The target was a bacterial HicB family antitoxin from a toxin-antitoxin system.

Target sequence: MKDVMFYKDFIGSIHYSTEDEIFFGKIEGIDDLVSFEGSSVEELKASFHEAVEDYLELCKLNQKEPQKAYKGNFNIRISPELHKQAVREATVKGISLNQFVESAIKEKVSASKNN

Starting nanobody, numbered sequentially along the chain: DVQLVESGGGLVQPGGSLRLSCAASGRTDRIHTQGWFRQAPGKEREFIGAILIRAGEPYYAVSEKGRFTISRDNSKNTLYLQMNSLRPEDTAVYYCAASRPRIFAGSGDAVDYWGQGTLVTVSS

Computed backbone of the complex, before any changes:
């Protein structure tokens, strides 16, 4: 499990430098280097939020669309039997395999938030 | 109120190495990121990479192929660029940059301070 922060659809990585005794990170999934640092978890979080706001403002000033970390496309590798079962269930429900997988992910994500 | 002075440029043969230095002075407590750009004749300025001053973590442009190493000596407020396996296409003016915001855009839009540049010529 990777330690990350979330803010306004951005993901910020979290690392610690024992030599310099400081937390640091960057916004993941964009081409620009947008970094932040802090001496405490609270300072790091505030720095991450500020970095996101600065990036959004820079994009606006330059009439540039902010990059998004996730486009909704990804590859998975599952057992052949699970693949077969998923196709069968999607067919029974009259939906595409993609729609079936998306609904399953949505249910799993919602269950995690409730727990 | 931050001054950046590059040094270490010059003529080098293909396959050679060079280390560029960038000494920072003035209100250096206000900068968070330093980095390197270069501009070859007739081309747009190109981002090479940057380093977080406090954390010491370097970040390199996606196009960087691992021949260059960025480091910083914080006790001397000096940024370094170690360039190895140099090629004629590396001929450019190399610029030191610093930013108060934590953002380095590829075009340099977020850069607050620029050095004067140091010429690196790679030629046989």
């Amino acid at each position: 499990m990777k330690d990350v922060m979330f803010y306004k659809d951005f993901i910020g990585s979290i690392h610690y430098s024992t030599e310099d005794e400081i937390f640091f990170g960057k916004i993941e999934g964009i081409d620009d280097l947008v970094s932040f640092e802090g001496s405490s978890v609270e300072e790091l979080k505030a720095s991450f939020h500020e970095a996101v706001e600065d990036y959004l403002e820079l994009c606006k000033l330059n009439q540039k669309e902010p990059q998004k970390a996730y486009k909704g496309n990804f590859n998975i590798r599952i057992s052949p039997e699970l693949h077969k079962q998923a196709v069968r269930e999607a067919t029974v429900k009259g939906i595409s395999l993609n729609q079936f997988v998306e609904s399953a992910i949505k249910e799993k994500v919602s269950a995690s938030k409730n727990n | 109120d931050v001054q950046l002075v590059e040094s270490g440029g010059g003529l080098v043969q293909p396959g050679g190495s060079l280390r560029l230095s960038c000494a920072a002075s003035g209100r250096t407590d206000r900068i968070h990121t330093q980095g390197w750009f270069r501009q070859a004749p007739g081309k747009e300025r190109e981002f090479i990479g940057a380093i977080l001053i406090r954390a010491g973590e370097p970040y390199y442009a996606v196009s960087e192929k691992g021949r260059f190493t960025i480091s910083r000596d914080n006790s001397k407020n000096t940024l370094y660029l170690q360039m190895n396996s140099l090629r004629p296409e590396d001929t450019a003016v190399y610029y030191c940059a610093a930013s108060r915001p934590r953002i380095f855009a590829g075009s340099g839009d977020a850069v607050d301070y620029w050095g004067q540049g140091t010429l690196v010529t790679v030629s046989s």

All structures and binding outcomes described here were predicted by computation, not measured.

The first step changed binder alanine 105 to glutamine and glycine 106 to tyrosine, both in CDR3. The starting design, which was the reference, had no reliable placement on the target and so no contacts to assign. The variant's predicted affinity was about the same, and neither mutation was kept. Gln105 lay against target Asp32 and Leu58, and Tyr106 against target Asp31 with a backbone hydrogen bond to Asp32, but these contacts brought no evident gain.

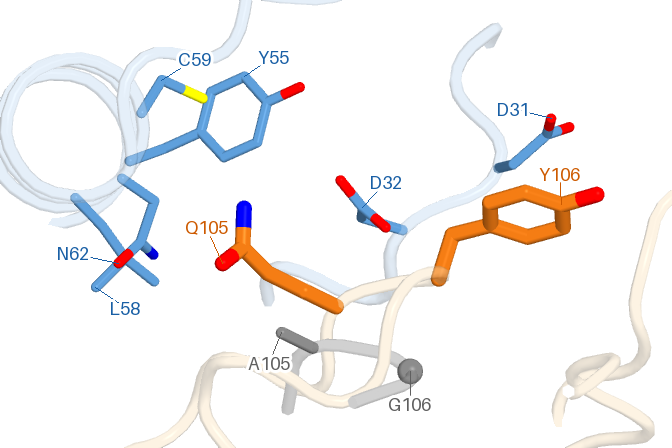
Alanine 105 to glutamine and glycine 106 to tyrosine near target Asp31, Asp32 and Leu58, with old side chains gray, new ones orange and target residues blue. The close-ups each come from a single predicted structure, whose polar contacts are dashed; the text follows the consensus of the predictions, so the two can differ.

Again from the unplaced starting design, histidine 32 in CDR1 went to arginine and arginine 102 in CDR3 to histidine. When introduced together, the mutations improved predicted binding, and this design became the reference. His102 paired its backbone with that of target Ser35, nestled against Phe36, Glu50 and Ala51, and hydrogen-bonded to Ser47 and Asp54. Arg32 only grazed target Glu37. Histidine plausibly anchored the loop between a target strand and helix, although neither mutation was tested alone.

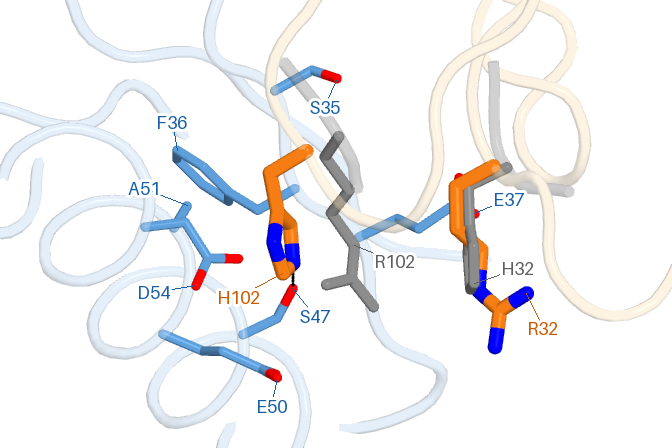
Arginine 102 to histidine and histidine 32 to arginine, with target Ser35, Glu37, Ser47 and Asp54.

Next came arginine 32 to lysine, arginine 54 to histidine, isoleucine 103 to leucine and glycine 106 to asparagine. Arg54, in CDR2, had touched target Ile22 and Glu37, and Ile103 target Val34, Asp54 and Tyr55, while Arg32 and Gly106 made only glancing contacts. Under these mutations, predicted binding was essentially unaffected, and the reference stood. Lys32 formed a salt bridge with target Glu37, His54 hydrogen-bonded to target Asp20 and Glu37, and Asn106 met target Asp31 and Asp32. However, Leu103 made little contact, and binder Phe104 lost its backbone bond to target Leu33. Gains and losses may have cancelled.

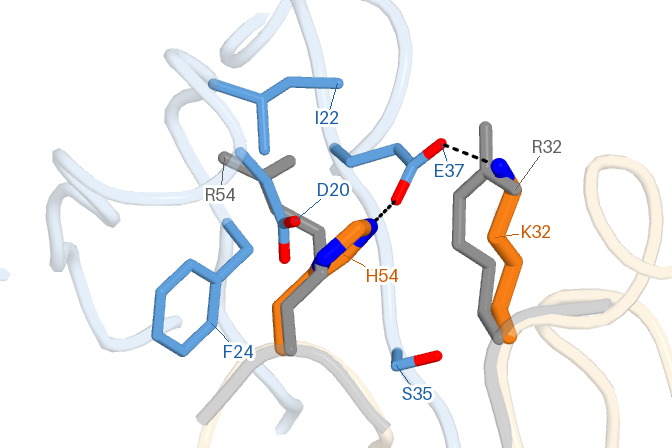
Arginine 54 to histidine and arginine 32 to lysine near target Asp20, Ile22 and Glu37, with the old binder laid onto the new pose.

The fourth step changed arginine 54 to lysine, tyrosine 59 to methionine and aspartate 109 to serine. On the target, these had touched Ile22 and Glu37, Lys26 and Leu33, and Asn62, respectively. Applied to this binder, the set was predicted to be detrimental and was dropped. No dependable placement remained, perhaps because CDR2 had lost support at two positions.

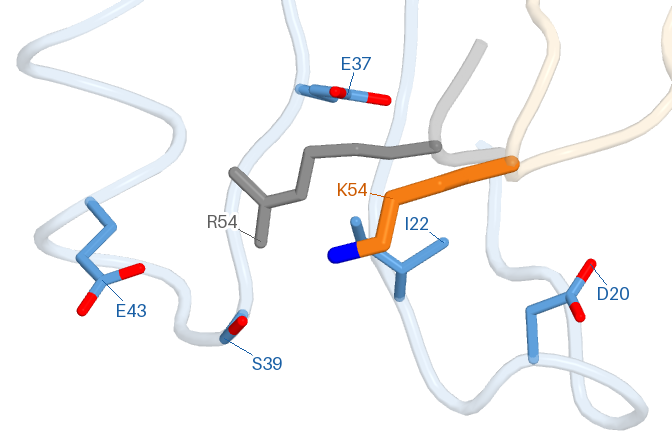
Arginine 54 to lysine, with target Asp20, Ile22 and Glu37.

Leucine 52 to glutamine, glycine 56 to alanine, tyrosine 59 to tryptophan and aspartate 109 to leucine followed. Leu52 had rested on target Phe24 and Ser35, Gly56 had brushed target Asp20, and the other two sat as before. Predicted binding worsened, and the set was discarded. The binder again lacked a settled position. A polar glutamine or a bulky tryptophan may have fitted poorly on this partly hydrophobic surface.

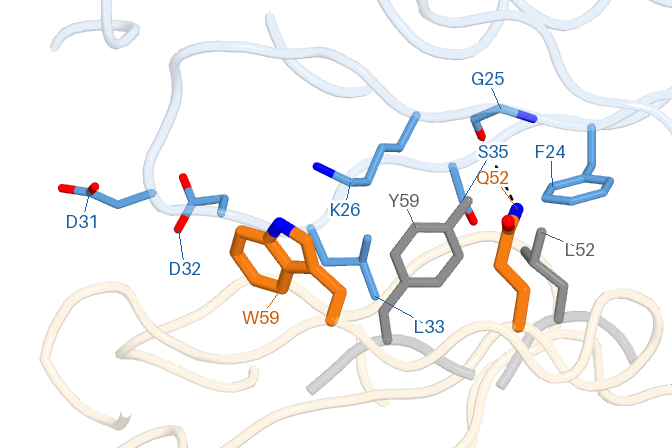
Leucine 52 to glutamine and tyrosine 59 to tryptophan, with target Phe24, Lys26 and Leu33.

The sixth step changed threonine 33 to isoleucine and glycine 106 to tyrosine, replacing residues that skimmed target Ser35 and Asp32, respectively. The pair was a predicted improvement for binding and entered the reference. Tyr106 lay across target Asp31 and Asp32 and made a backbone hydrogen bond to the latter, while Ile33 only just reached target Leu33 and Ser35. The broad ring may have supplied useful contact area, but its share of the gain was not isolated.

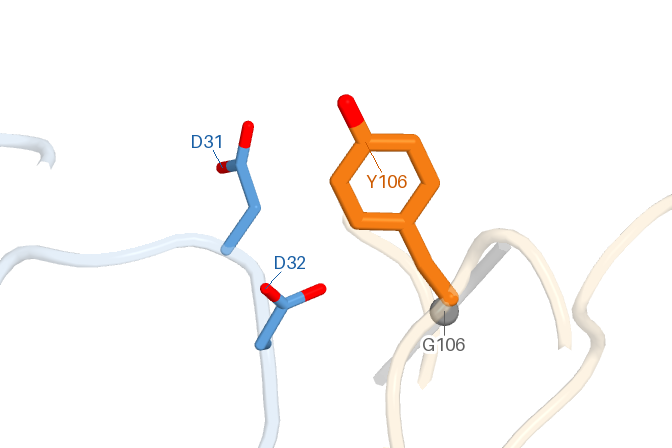
Glycine 106 to tyrosine, with target Asp31 and Asp32.

Alanine 105, in faint contact with target Asp32, was then mutated to glutamine on its own. The variant's predicted affinity increased, and it became the reference. Gln105 hydrogen-bonded to target Asp32 and reached Leu58, suggesting that a polar side chain suited this spot. Both mutations from the first step were now in place, so their value probably depended on the rest of the binder.

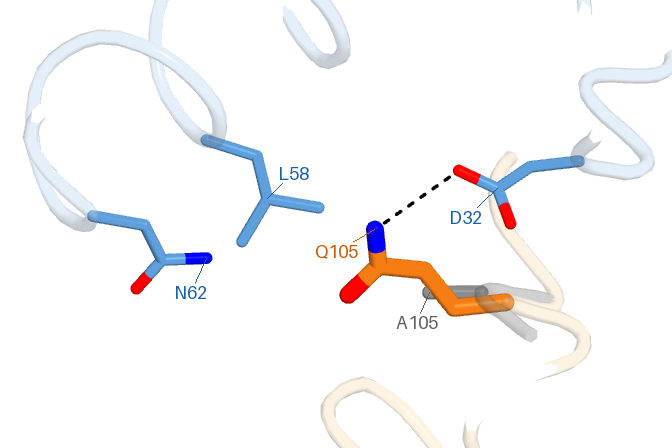
Alanine 105 to glutamine, with target Asp32, Leu58 and Asn62.

The eighth step changed leucine 52 to asparagine, arginine 54 to lysine, glutamate 57 to arginine and proline 58 to threonine, all in CDR2. Leu52 and Glu57 had touched target Phe24, Arg54 had formed a salt bridge with target Glu37, and Pro58 had no lasting contact. When introduced, these mutations impaired predicted binding and were not kept. Asn52 traded target Phe24 for hydrogen bonds to Ser35 and Glu37, and Lys54 lost the salt bridge. The new bonds apparently did not repay those losses.

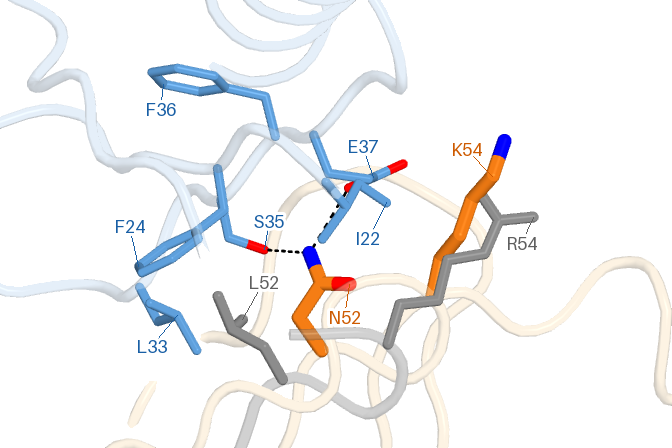
Arginine 54 to lysine and leucine 52 to asparagine, with target Phe24, Ser35 and Glu37.

Tyrosine 59 to arginine, histidine 102 to glutamine, tyrosine 106 to arginine and alanine 110 to leucine came next. Both tyrosines had touched target Leu33, His102 had bonded to target Ser35, and Ala110 had grazed target Leu58. Under this set, predicted binding was far worse, and the reference stayed. No reliable pose emerged, plausibly because three interface rings had been removed at once.

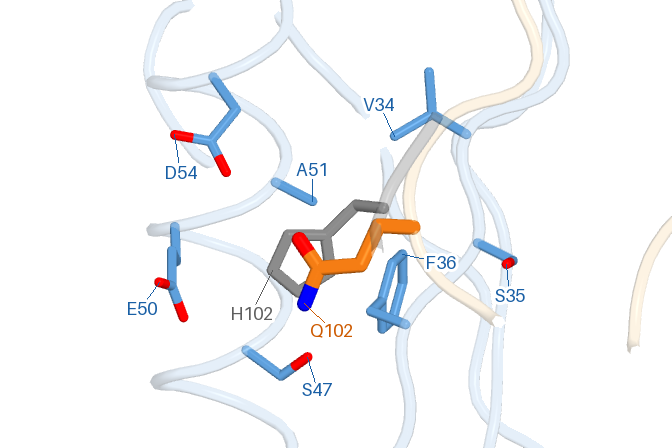
Histidine 102 to glutamine, with target Ser35, Ser47, Glu50 and Ala51.

The tenth step changed proline 58 to threonine and, in CDR3, valine 111 to isoleucine and aspartate 112 to proline. None had touched the target consistently. Applied together, the mutations were predicted to be beneficial and were carried forward. The new residues made no lasting contact either, so contacts did not explain the gain. An effect on loop shape was one possibility.

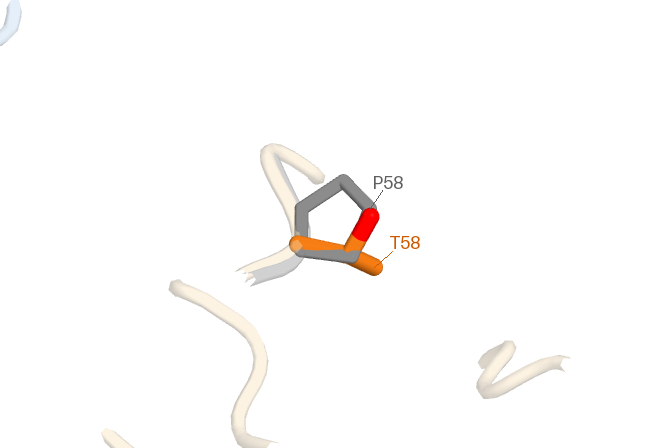
Proline 58 to threonine, with no target residue close enough to draw.

Glutamate 57, beside target Phe24, then went to arginine, and glutamine 105, against target Asp32 and Leu58, to serine. Predicted binding held, leaving the reference unchanged. Arg57 still touched Phe24, and Ser105 gave up Leu58 but hydrogen-bonded to Asp32. A small polar residue seemed sufficient at 105.

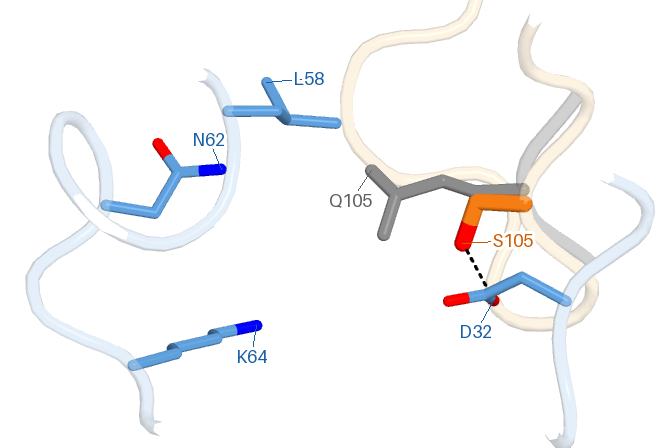
Glutamine 105 to serine, with target Asp32 and Leu58.

The twelfth step changed glutamate 57 to methionine and tyrosine 106 to leucine. Glu57 had touched target Phe24, and Tyr106 had covered target Asp31, Asp32 and Leu33. The pair was a predicted setback for binding and was dropped. Met57 preserved its contact, whereas Leu106 kept only the backbone bond to Asp32, making the missing ring the likelier cause.

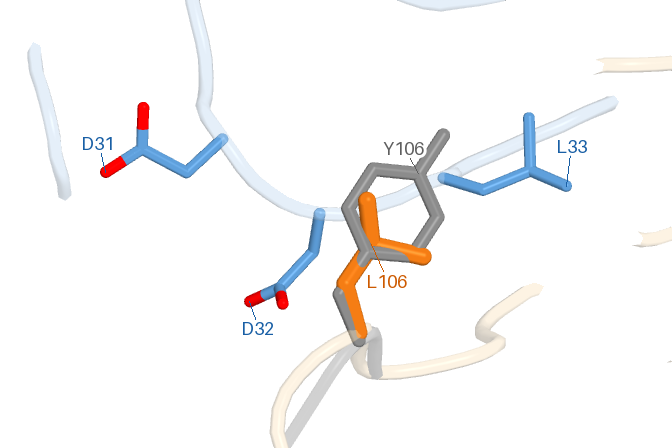
Tyrosine 106 to leucine, with target Asp31, Asp32 and Leu33.

Glutamine 105 to serine returned, this time with aspartate 109 to serine. Gln105 had touched target Asp32 and Leu58, while Asp109 no longer had a regular partner. The variant's predicted affinity was maintained, and the reference stood. Ser105 again hydrogen-bonded to Asp32, which may have compensated for its shorter reach.

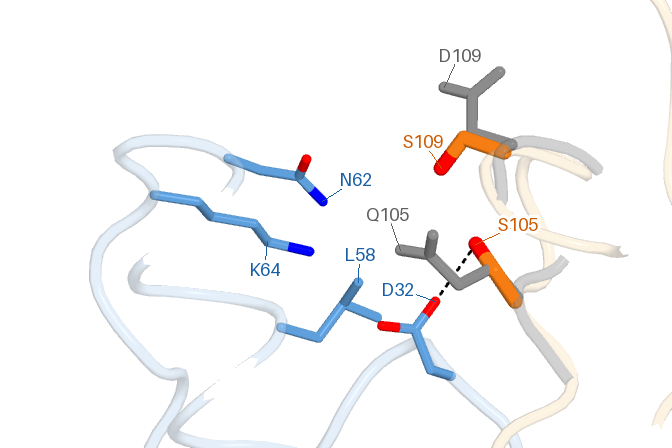
Glutamine 105 to serine and aspartate 109 to serine, with target Asp32, Leu58 and Asn62.

The fourteenth step changed tyrosine 59 to leucine and tyrosine 106 to asparagine. The first had lain on target Lys26 and Leu33, the second on target Asp31 through Leu33. When introduced together, the mutations greatly impaired predicted binding and were rejected. Leu59 lost touch with the target, and Asn106 retained only its backbone bond. The smaller side chains probably could not cover the surface the rings had.

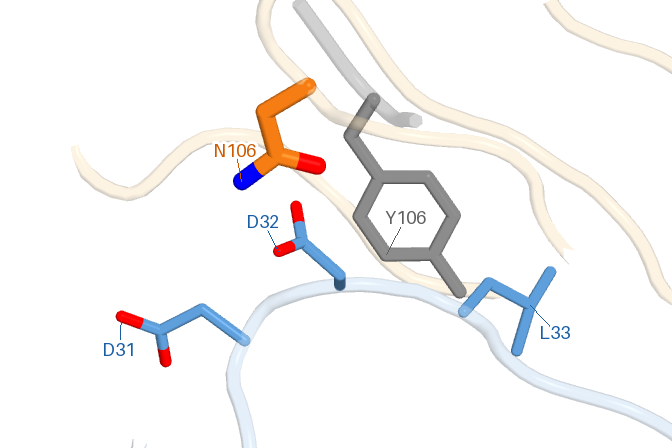
Tyrosine 106 to asparagine, with target Asp31, Asp32 and Leu33.

Next were glutamine 34 to methionine in CDR1, glutamate 57 to arginine, proline 101 to glycine and alanine 110 to glycine. Gln34 had no regular contact, Glu57 had touched target Phe24, and Pro101 and Ala110 had brushed target Asp54 and Leu58, respectively. Under these mutations, predicted binding was better, giving a new reference. Of the four, only Arg57 touched the target, still at Phe24. Elsewhere, binder Ile33 settled against target Leu33, and framework Arg72 and Lys76 formed salt bridges with target Asp20. The gain may therefore have come indirectly, through a shift in how the binder sat.

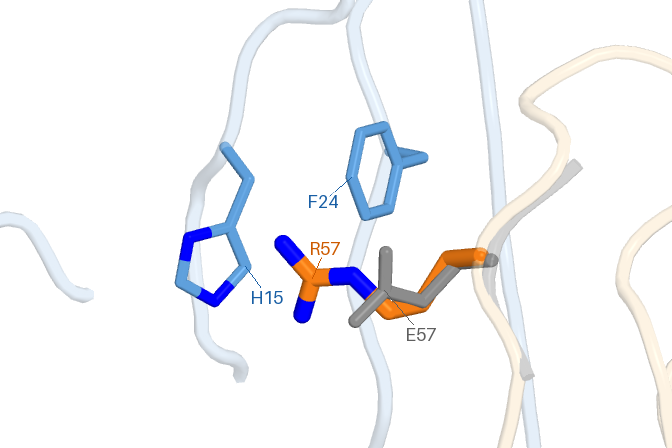
Glutamate 57 to arginine, with target His15 and Phe24.

The sixteenth step changed leucine 52 to phenylalanine, arginine 54 to glycine and alanine 55 to serine. Leu52 and Ala55 had rested on target Phe24, and Arg54 had engaged target Ile22, Glu37 and Ser39. Applied to this binder, the set was predicted to be highly detrimental and was discarded. No trustworthy placement survived. Glycine could not supply arginine's side-chain contacts, and phenylalanine may have crowded Phe24.

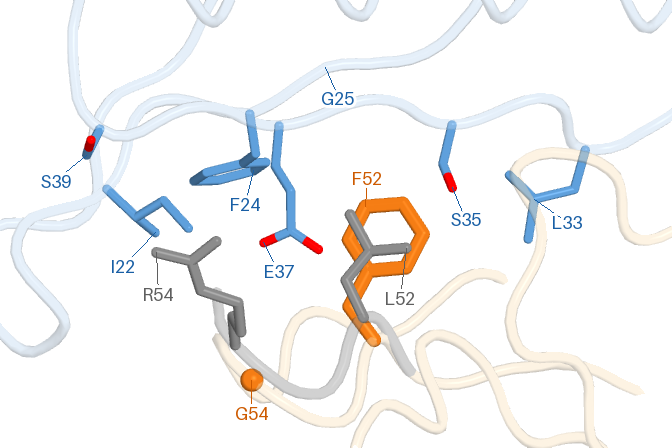
Leucine 52 to phenylalanine and arginine 54 to glycine, with target Ile22, Phe24, Glu37 and Ser39.

The best design was the one from the fifteenth step, with a confidently modelled interface and far better predicted binding than the start.

Final sequence: DVQLVESGGGLVQPGGSLRLSCAASGRTDRIRIMGWFRQAPGKEREFIGAILIRAGRTYYAVSEKGRFTISRDNSKNTLYLQMNSLRPEDTAVYYCAASRGHIFQYSGDGIPYWGQGTLVTVSS

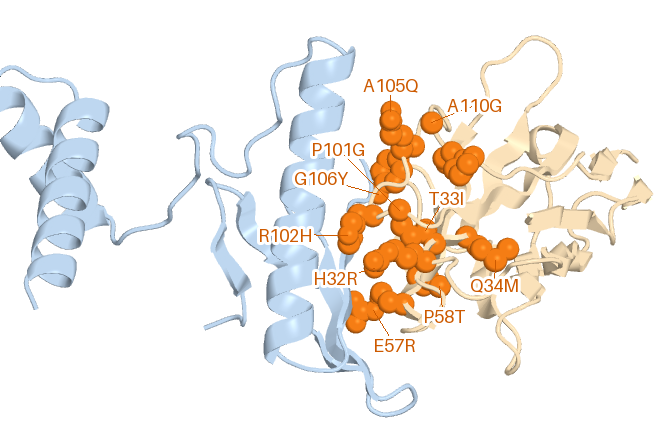
The whole final complex, with the target pale blue, the binder pale orange and side chains that differ from the start as orange spheres.

Overall, the predictions favored a CDR3 that paired its backbone with target Leu33 and Ser35 through Phe104 and His102, with Ile103 against target Val34 and the neighboring helix. They also favored a polar residue at 105, glutamine or serine, facing target Asp32, and tyrosines at 59 and 106 around target Leu33. In CDR2, the preferred arrangement put the aliphatic Leu52 and Ala55 on target Phe24 and Arg54 at target Glu37, while position 57 accepted either charge. Binder Arg32, Arg72 and Lys76 added positive charge opposite target Glu37 and Asp20.

The predictions disfavored replacing either tyrosine, putting a polar or aromatic residue at 52, and using lysine or glycine at 54. Each of those mutations was tested only alongside others, so these cautions rested on combinations.